# Tuning a minibinder against 6-carboxy-5,6,7,8-tetrahydropterin synthase

The target was bacterial 6-carboxy-5,6,7,8-tetrahydropterin synthase.

Target sequence: MKVGIVEHIDSMHSLPGHQKCGVPHGHTYKVEVTMDGPVTNGMVIDFDILKRETRAILKTFDHVNLNTILQYPSCENMCAEIHKNLKERIGSNGEHKLSIRIWEGDGKWAEITE

Starting binder sequence: DEELLRRLAKLARGNREAYEYQLKFYKNNKELMAQLSDEELVEMFAHFPKMRKMLFGTDEYDDDYR

Here is the predicted structure of the unmutated complex.
């Protein structure tokens, strides 16, 4: 059974060495967090827990220059870092699978699926 | 600090919500933002749909930026 939440952050960054994207600019990112696992006592995971842990990770990315966090702050590298950090916070017993899709604007996304 | 805040207030064009939006970035990014020109600050903030709508009346943006 899959359940998910959606969060948004606004961040600025530059992509060093890129002709167009190498200058400072902003994005609104849509972060989709999906948990796939068994239903226990009516839930895969409590949405309040999933929201709390996701927001705790996203707080460090929100309204910052992403170049202070990541050497190359592409959508792909953001997705990988958010997935890693969130997995460490929630933990895993092998029955729950965490997936992250991060949208950079309306038409571009990167995804890690477990 | 005071000079950057005056520049941001000017760029917000009297729109309090736009100024408050800029301040969220200011709190974490003073050094970078102080190094940017007024034109560079406007262009950076114009990439956020909320800022475009507040300052320019449109939420259209260039989705080709990475």
């Amino acid at each position: 059974m899959k359940v998910g939440i959606v969060e948004h952050i606004d961040s600025m960054h530059s992509l060093p060495g890129h002709q167009k994207c190498g200058v400072p600019h902003g994005h609104t990112y849509k972060v989709e967090v999906t948990m796939d696992g068994p239903v226990t006592n009516g839930m895969v995971i409590d949405f309040d827990i999933l929201k709390r842990e996701t927001r705790a990770i996203l707080k460090t990315f929100d309204h910052v220059n992403l170049n202070t966090i990541l050497q190359y702050p592409s959508c792909e590298n953001m997705c990988a870092e958010i997935h890693k950090n969130l997995k460490e916070r929630i933990g895993s017993n092998g029955e729950h699978k965490l997936s992250i899709r991060i949208w950079e604007g309306d038409g571009k996304w990167a995804e890690i699926t477990e | 600090d005071e000079e950057l805040l005056r520049r941001l207030a000017k760029l917000a064009r009297g729109n309090r919500e736009a100024y408050e939006y800029q301040l969220k970035f200011y709190k974490n990014n003073k050094e970078l933002m102080a190094q940017l020109s007024d034109e560079e600050l406007v262009e950076m903030f114009a990439h956020f749909p909320k800022m475009r709508k507040m300052l320019f009346g449109t939420d259209e943006y260039d989705d080709d930026y990475r």

The structures and binding effects described here all came from computation, not from measurement.

## The binder's tail and helix 3

Trial 1 made the changes D64Y and R66H in the binder's C-terminal tail, which reduced predicted binding relative to the starting design, the first incumbent. D64 had only grazed target K20, but R66 had formed salt bridges with target E76 and E104 and backbone hydrogen bonds to H13, H25 and H27. The variant could not be placed reliably. A shorter, mostly neutral histidine would struggle to keep those bridges, though D64Y may also have contributed.

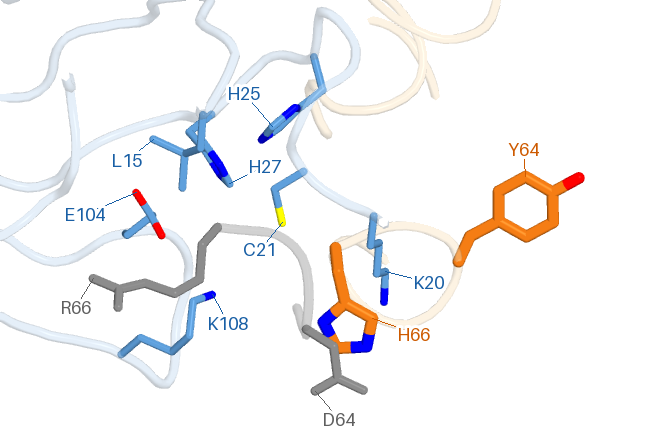
R66H and D64Y, laid onto the earlier design's pose near target K20, H25, H27 and E104, with old side chains gray, new ones orange and target residues blue. Dashes in these pictures mark polar contacts in a single prediction; the text follows the consensus of the predictions, so the two can differ.

When trial 2 put M44W and H47T into helix 3, predicted affinity fell sharply. M44 had rested against target M12, P24 and H25, and H47 against target H25 and G26. No dependable pose emerged. A rigid tryptophan may not fit where a flexible methionine did, and threonine offers less surface than histidine.

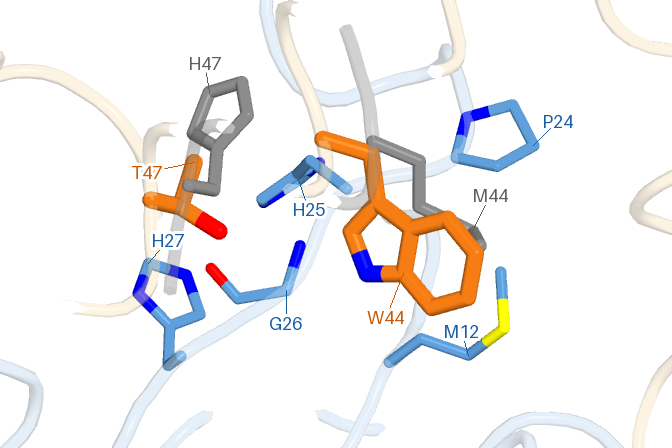
M44W and H47T beside target M12, P24, H25 and G26.

In trial 3, M44W with P49S in helix 4 appeared highly detrimental to predicted binding. P49 had merely brushed target T28, and the binding mode was again uncertain. The tryptophan shared with trial 2 was the likelier culprit, although losing proline could have altered the local backbone.

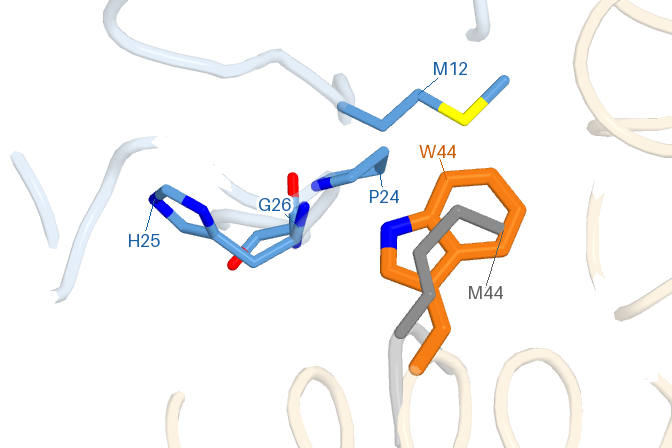
M44W, laid onto the earlier design's pose beside target M12, P24, H25 and G26.

The variant in trial 4, M44Q with R66E, had far lower predicted affinity than the incumbent. Its placement was also unresolved. Glutamine brought a polar amide to a largely nonpolar contact, while glutamate put a negative charge where arginine had paired with target E76 and E104. Either could have been costly.

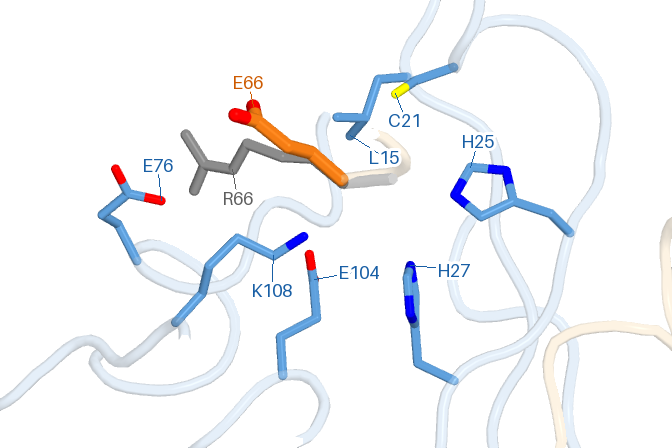
R66E near target H25, H27, E76 and E104.

## Helix 2 and the surface around target D10 and H63

Trial 5 combined K24R in helix 2 with L36I in the following loop, and the predicted effect was to weaken binding. R24 kept the lysine's contact with target H63 and added a salt bridge to target D62, while I36 lost the leucine's faint touch on target P24. These contacts did not explain the decline, but they showed that an extra salt bridge need not improve a design.

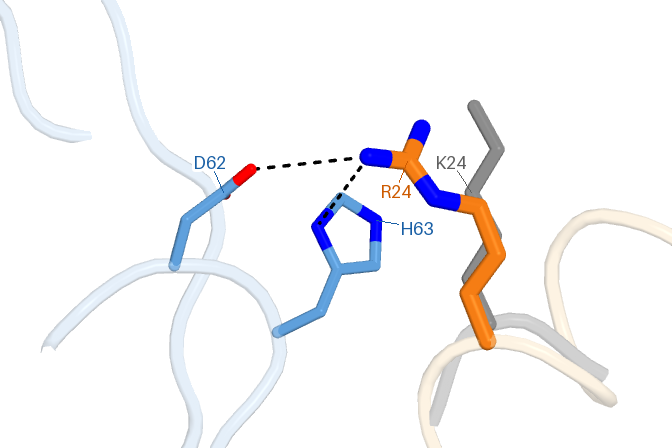
K24R beside target D62 and H63.

With N28L and L32N in helix 2, in trial 6, predicted affinity held. L28 gave up a hydrogen bond to the backbone of target H63 but lay against H63 and V64. N32 only skimmed target N65 and T68, where leucine had rested on N65, and binder N29 traded packing with target M12 for N65. Small gains and losses may have cancelled, and the incumbent stayed.

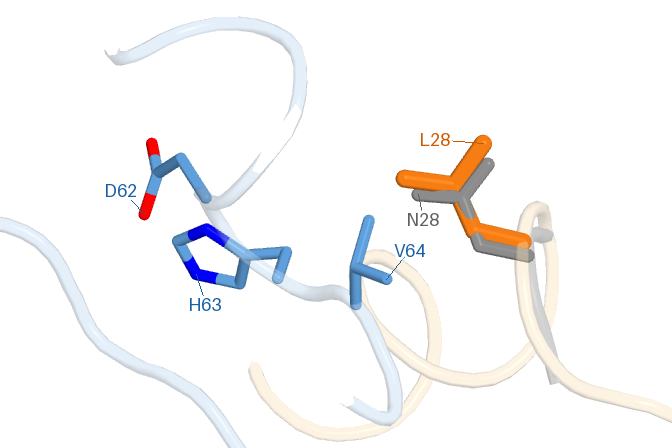
N28L beside target D62, H63 and V64.

Trial 7 paired Y21R in helix 2 with M44I, which appeared inconsequential for predicted binding. R21 lost the tyrosine's hydrogen bond and packing with target D10, making only glancing contact despite its opposite charge. I44 covered target M12, P24 and H25 as methionine had, suggesting that another aliphatic side chain suited this spot. Neither change was kept.

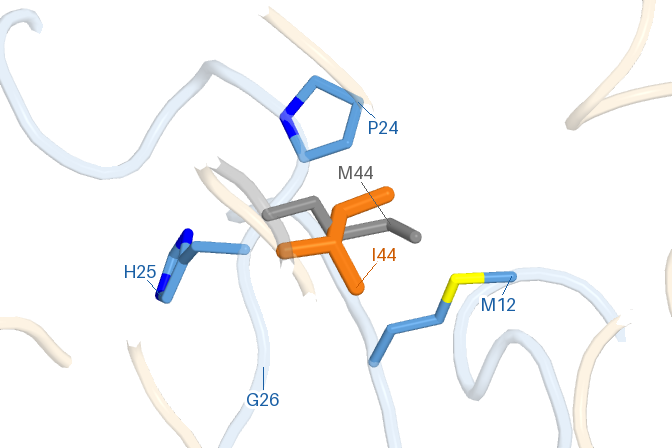
M44I against target M12, P24, H25 and G26.

Trial 8 tested F25K in helix 2 with P49F, and computed affinity was much lower than the incumbent's. F25 had spread across target D10, S11, M12 and H63, whereas P49 sat at the fringe. The variant had no trustworthy pose. Replacing a broad nonpolar ring with a charged chain was the probable cause, though P49F was not tested separately.

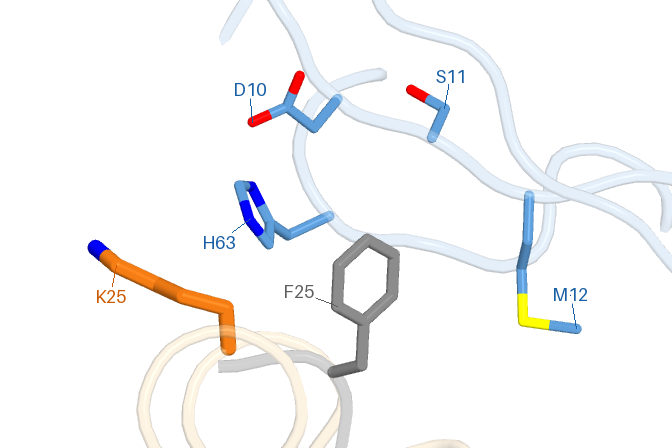
F25K among target D10, S11, M12 and H63.

In trial 9, F25W and F48V together reduced predicted binding. F48, in the loop after helix 3, had covered target D10, S11, G26 and H27, adjoining the patch under F25. With one ring enlarged and the other removed, the model could not settle on a complex. Size and shape probably mattered here, since both replacements were still hydrophobic.

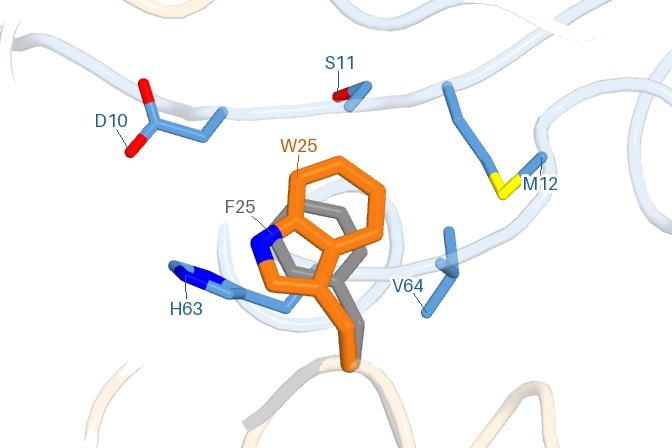
F25W among target D10, S11, M12, H63 and V64.

When trial 10 introduced Y21F and F48L, predicted affinity fell. F21 still lay against target D10 without the hydrogen bond, and L48 kept target D10, G26 and H27 but lost S11. Elsewhere, binder M44 gained a backbone hydrogen bond with target G26 and binder K50 a salt bridge with D10, while R66 lost its bridge to target E104. Like valine, leucine may have been too small to replace the ring at position 48.

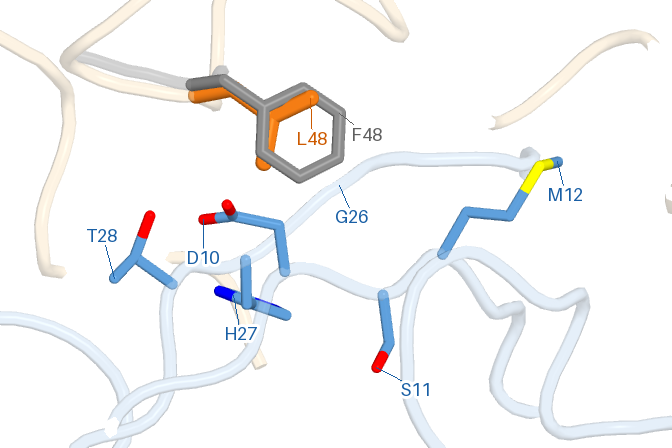
F48L near target D10, S11, G26 and H27.

## The tail among the target's histidines

The tail changes of trial 11, D62H and R66S, appeared detrimental to predicted binding. Binder D62 had formed a salt bridge with target K20, but histidine found no lasting partner. S66 kept backbone hydrogen bonds to target H13 and H25 and lost H27 and both glutamates. Although binder Y65 gained target C21, binder Y61 and D63 lost hydrogen bonds to target D106, G107 and K108, suggesting that the whole tail had loosened.

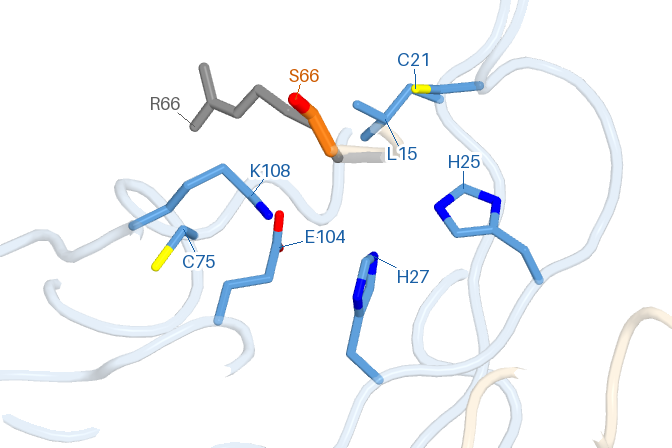
R66S near target L15, C21, H25, H27 and E104.

For L32F with R66V, in trial 12, predicted affinity was similar to the incumbent's, so neither was adopted. F32 reached beyond target N65 to M12 and P24. V66 lost the salt bridges and kept a backbone hydrogen bond only to target H13, but it nestled against L15, C21 and K108. Binder Y65 again gained target C21, and D63 lost its bond to target G107. New nonpolar contact at either changed position may have offset the polar losses.

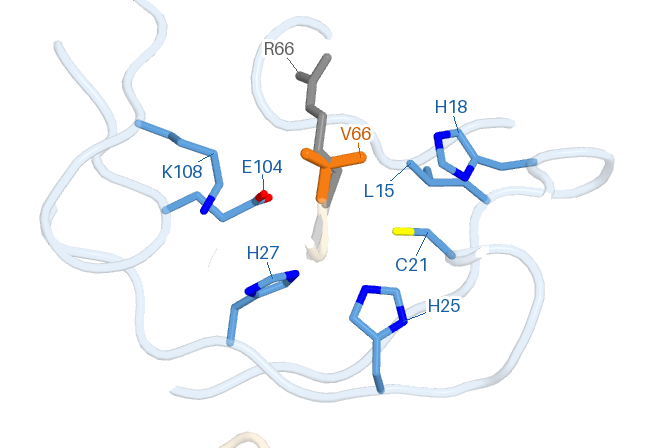
R66V near target L15, C21, H25 and K108.

Trial 13 made Y65L and R66A, which weakened predicted binding. L65 kept the tyrosine's contacts with target K20, H25 and K108 and added C21. A66 retained the backbone hydrogen bonds but offered neither arginine's charge nor valine's packing, a plausible reason for the decline. Binder D62 also lost target K20, and binder D63 its bond to target G107.

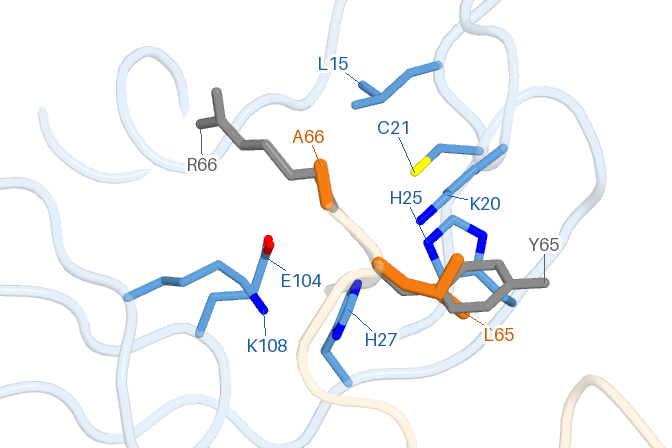
R66A and Y65L near target K20, C21, H25, H27 and E104.

Once trial 14 put Y21F and Y65F into the binder, predicted affinity rose, and this variant became the incumbent. Both changes removed a hydroxyl and kept the ring. F21 lost its hydrogen bond to target D10 but lay against D10 and H63, while F65 added target C21 to the tyrosine's contacts. The M44 and K50 interactions of trial 10 reappeared, suggesting that they came with Y21F and that F48L had been the liability there. The gain could not be assigned to either change alone.

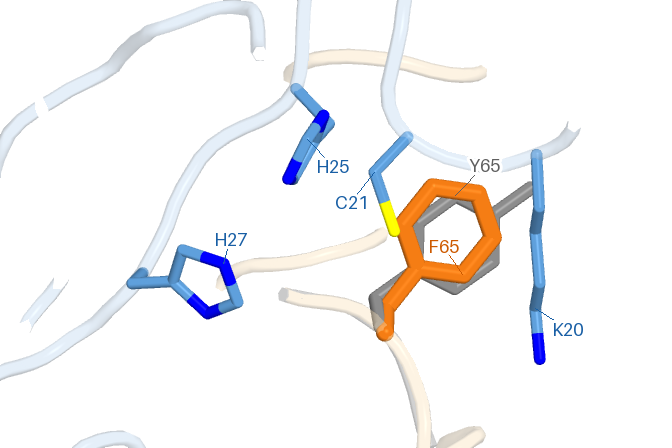
Y65F against target K20, C21, H25 and H27.

In trial 15, K50Y in helix 4 with F65R appeared harmful to predicted binding. Y50 lost the salt bridge to target D10 and had no regular contact. R65 hydrogen-bonded to the backbone of target K20 but left C21. Binder F21 slipped off target H63, and H47 exchanged packing with target H25 for a hydrogen bond to the G26 backbone. The new polar bonds apparently did not repay the lost bridge and packing.

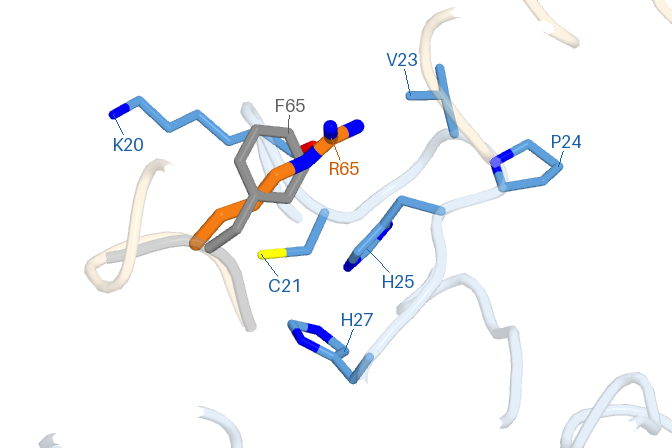
F65R near target K20, C21, H25 and H27.

## Helices 2 and 3 around target M12, P24 and H63

The variant in trial 16, N28K with L32F, had higher predicted affinity than the incumbent and replaced it. K28 hydrogen-bonded to the backbone of target D62 instead of H63, and its long chain lay along H63 and V64. F32 added target P24 to the M12 and N65 that leucine touched in this background. Binder F21 lost target H63 and L36 lost target P24, but the larger new side chains probably covered this surface better overall.

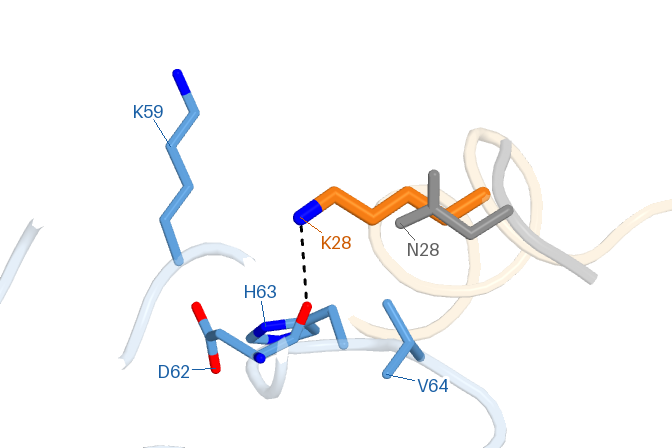
N28K beside target K59, D62, H63 and V64.

Trial 17 changed helix 2 with F21N and K24H, and the predicted result was weaker binding. N21 gave up packing with target D10 for a hydrogen bond to H63. H24 touched target H63 as lysine had, and binder M44 lost target P24. The missing ring may have mattered, but its removal in trial 7 had been tolerated, so the cause remained unclear.

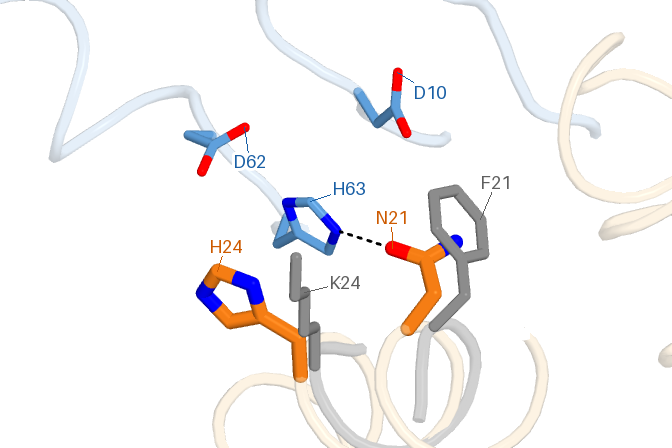
F21N and K24H near target D10, D62 and H63.

When trial 18 placed M44I and A46V in helix 3, predicted affinity rose, and both changes joined the incumbent. I44 reproduced methionine's contacts with target M12, P24 and H25 and its backbone hydrogen bond with G26. Position 46 made no persistent target contact before or after. The contacts did not account for the gain, and M44I had been part of a neutral pair in trial 7. A less flexible side chain or better packing within the binder might have helped.

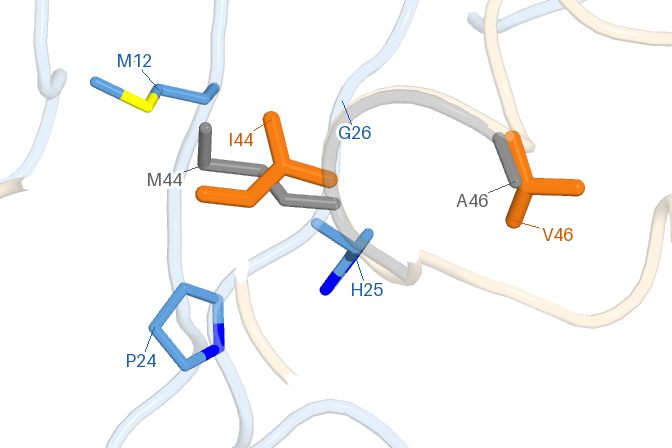
M44I and A46V near target M12, P24, H25 and G26.

In trial 19, E43Q and I44Y in helix 3 appeared severely detrimental to predicted binding. Position 43 stayed in only light contact with target V23, P24 and H25. Y44 still touched target M12, P24 and H25 but lost the backbone hydrogen bond with G26, while binder N29 lost target M12 and F32 lost P24. In line with the tryptophan variants, a bulky ring here probably pushed neighboring parts of the binder away.

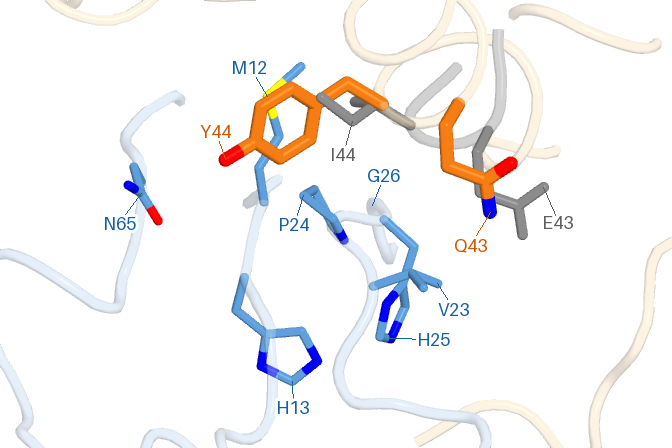
I44Y and E43Q near target M12, V23, P24, H25 and G26.

## What the target asks of a binder

The best design came from trial 18 and carried Y21F, N28K, L32F, M44I, A46V and Y65F. Its interface was modelled with confidence, and it was predicted to bind far better than the start.

Final binder sequence: DEELLRRLAKLARGNREAYEFQLKFYKKNKEFMAQLSDEELVEIFVHFPKMRKMLFGTDEYDDDFR

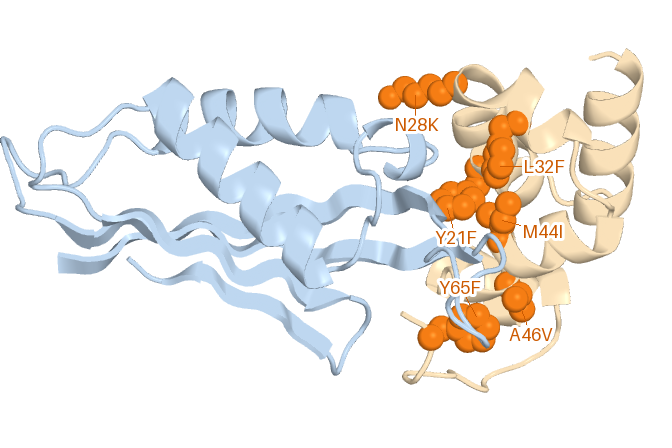
The whole final complex, with the target pale blue, the binder pale orange and side chains that differ from the start as orange spheres.

Because every trial made paired changes, the preferences at single positions remained inferences. The predictions favored phenylalanine at binder positions 25 and 48, over target D10, S11 and their neighbors, with further phenylalanines at 21 against D10 and at 32 against M12, P24 and N65. Position 44 did best with a medium-sized aliphatic side chain, next to H47 on target H25 and G26. Along target residues 62 to 65, they favored binder K24, K28 and N29 for packing and hydrogen bonds to the target backbone.

In the tail, they favored binder D62 and D63 opposite target K20 and K108, phenylalanine at 65 against target K20, C21 and H25, and arginine at 66 reaching target E76. Valine at 66 was tolerated alongside L32F.

The predictions argued against aromatic or polar residues at 44, replacing the rings at 25 and 48, and giving up the tail's salt bridges without new packing. An added hydrogen bond or salt bridge was not in itself a sign of better predicted binding.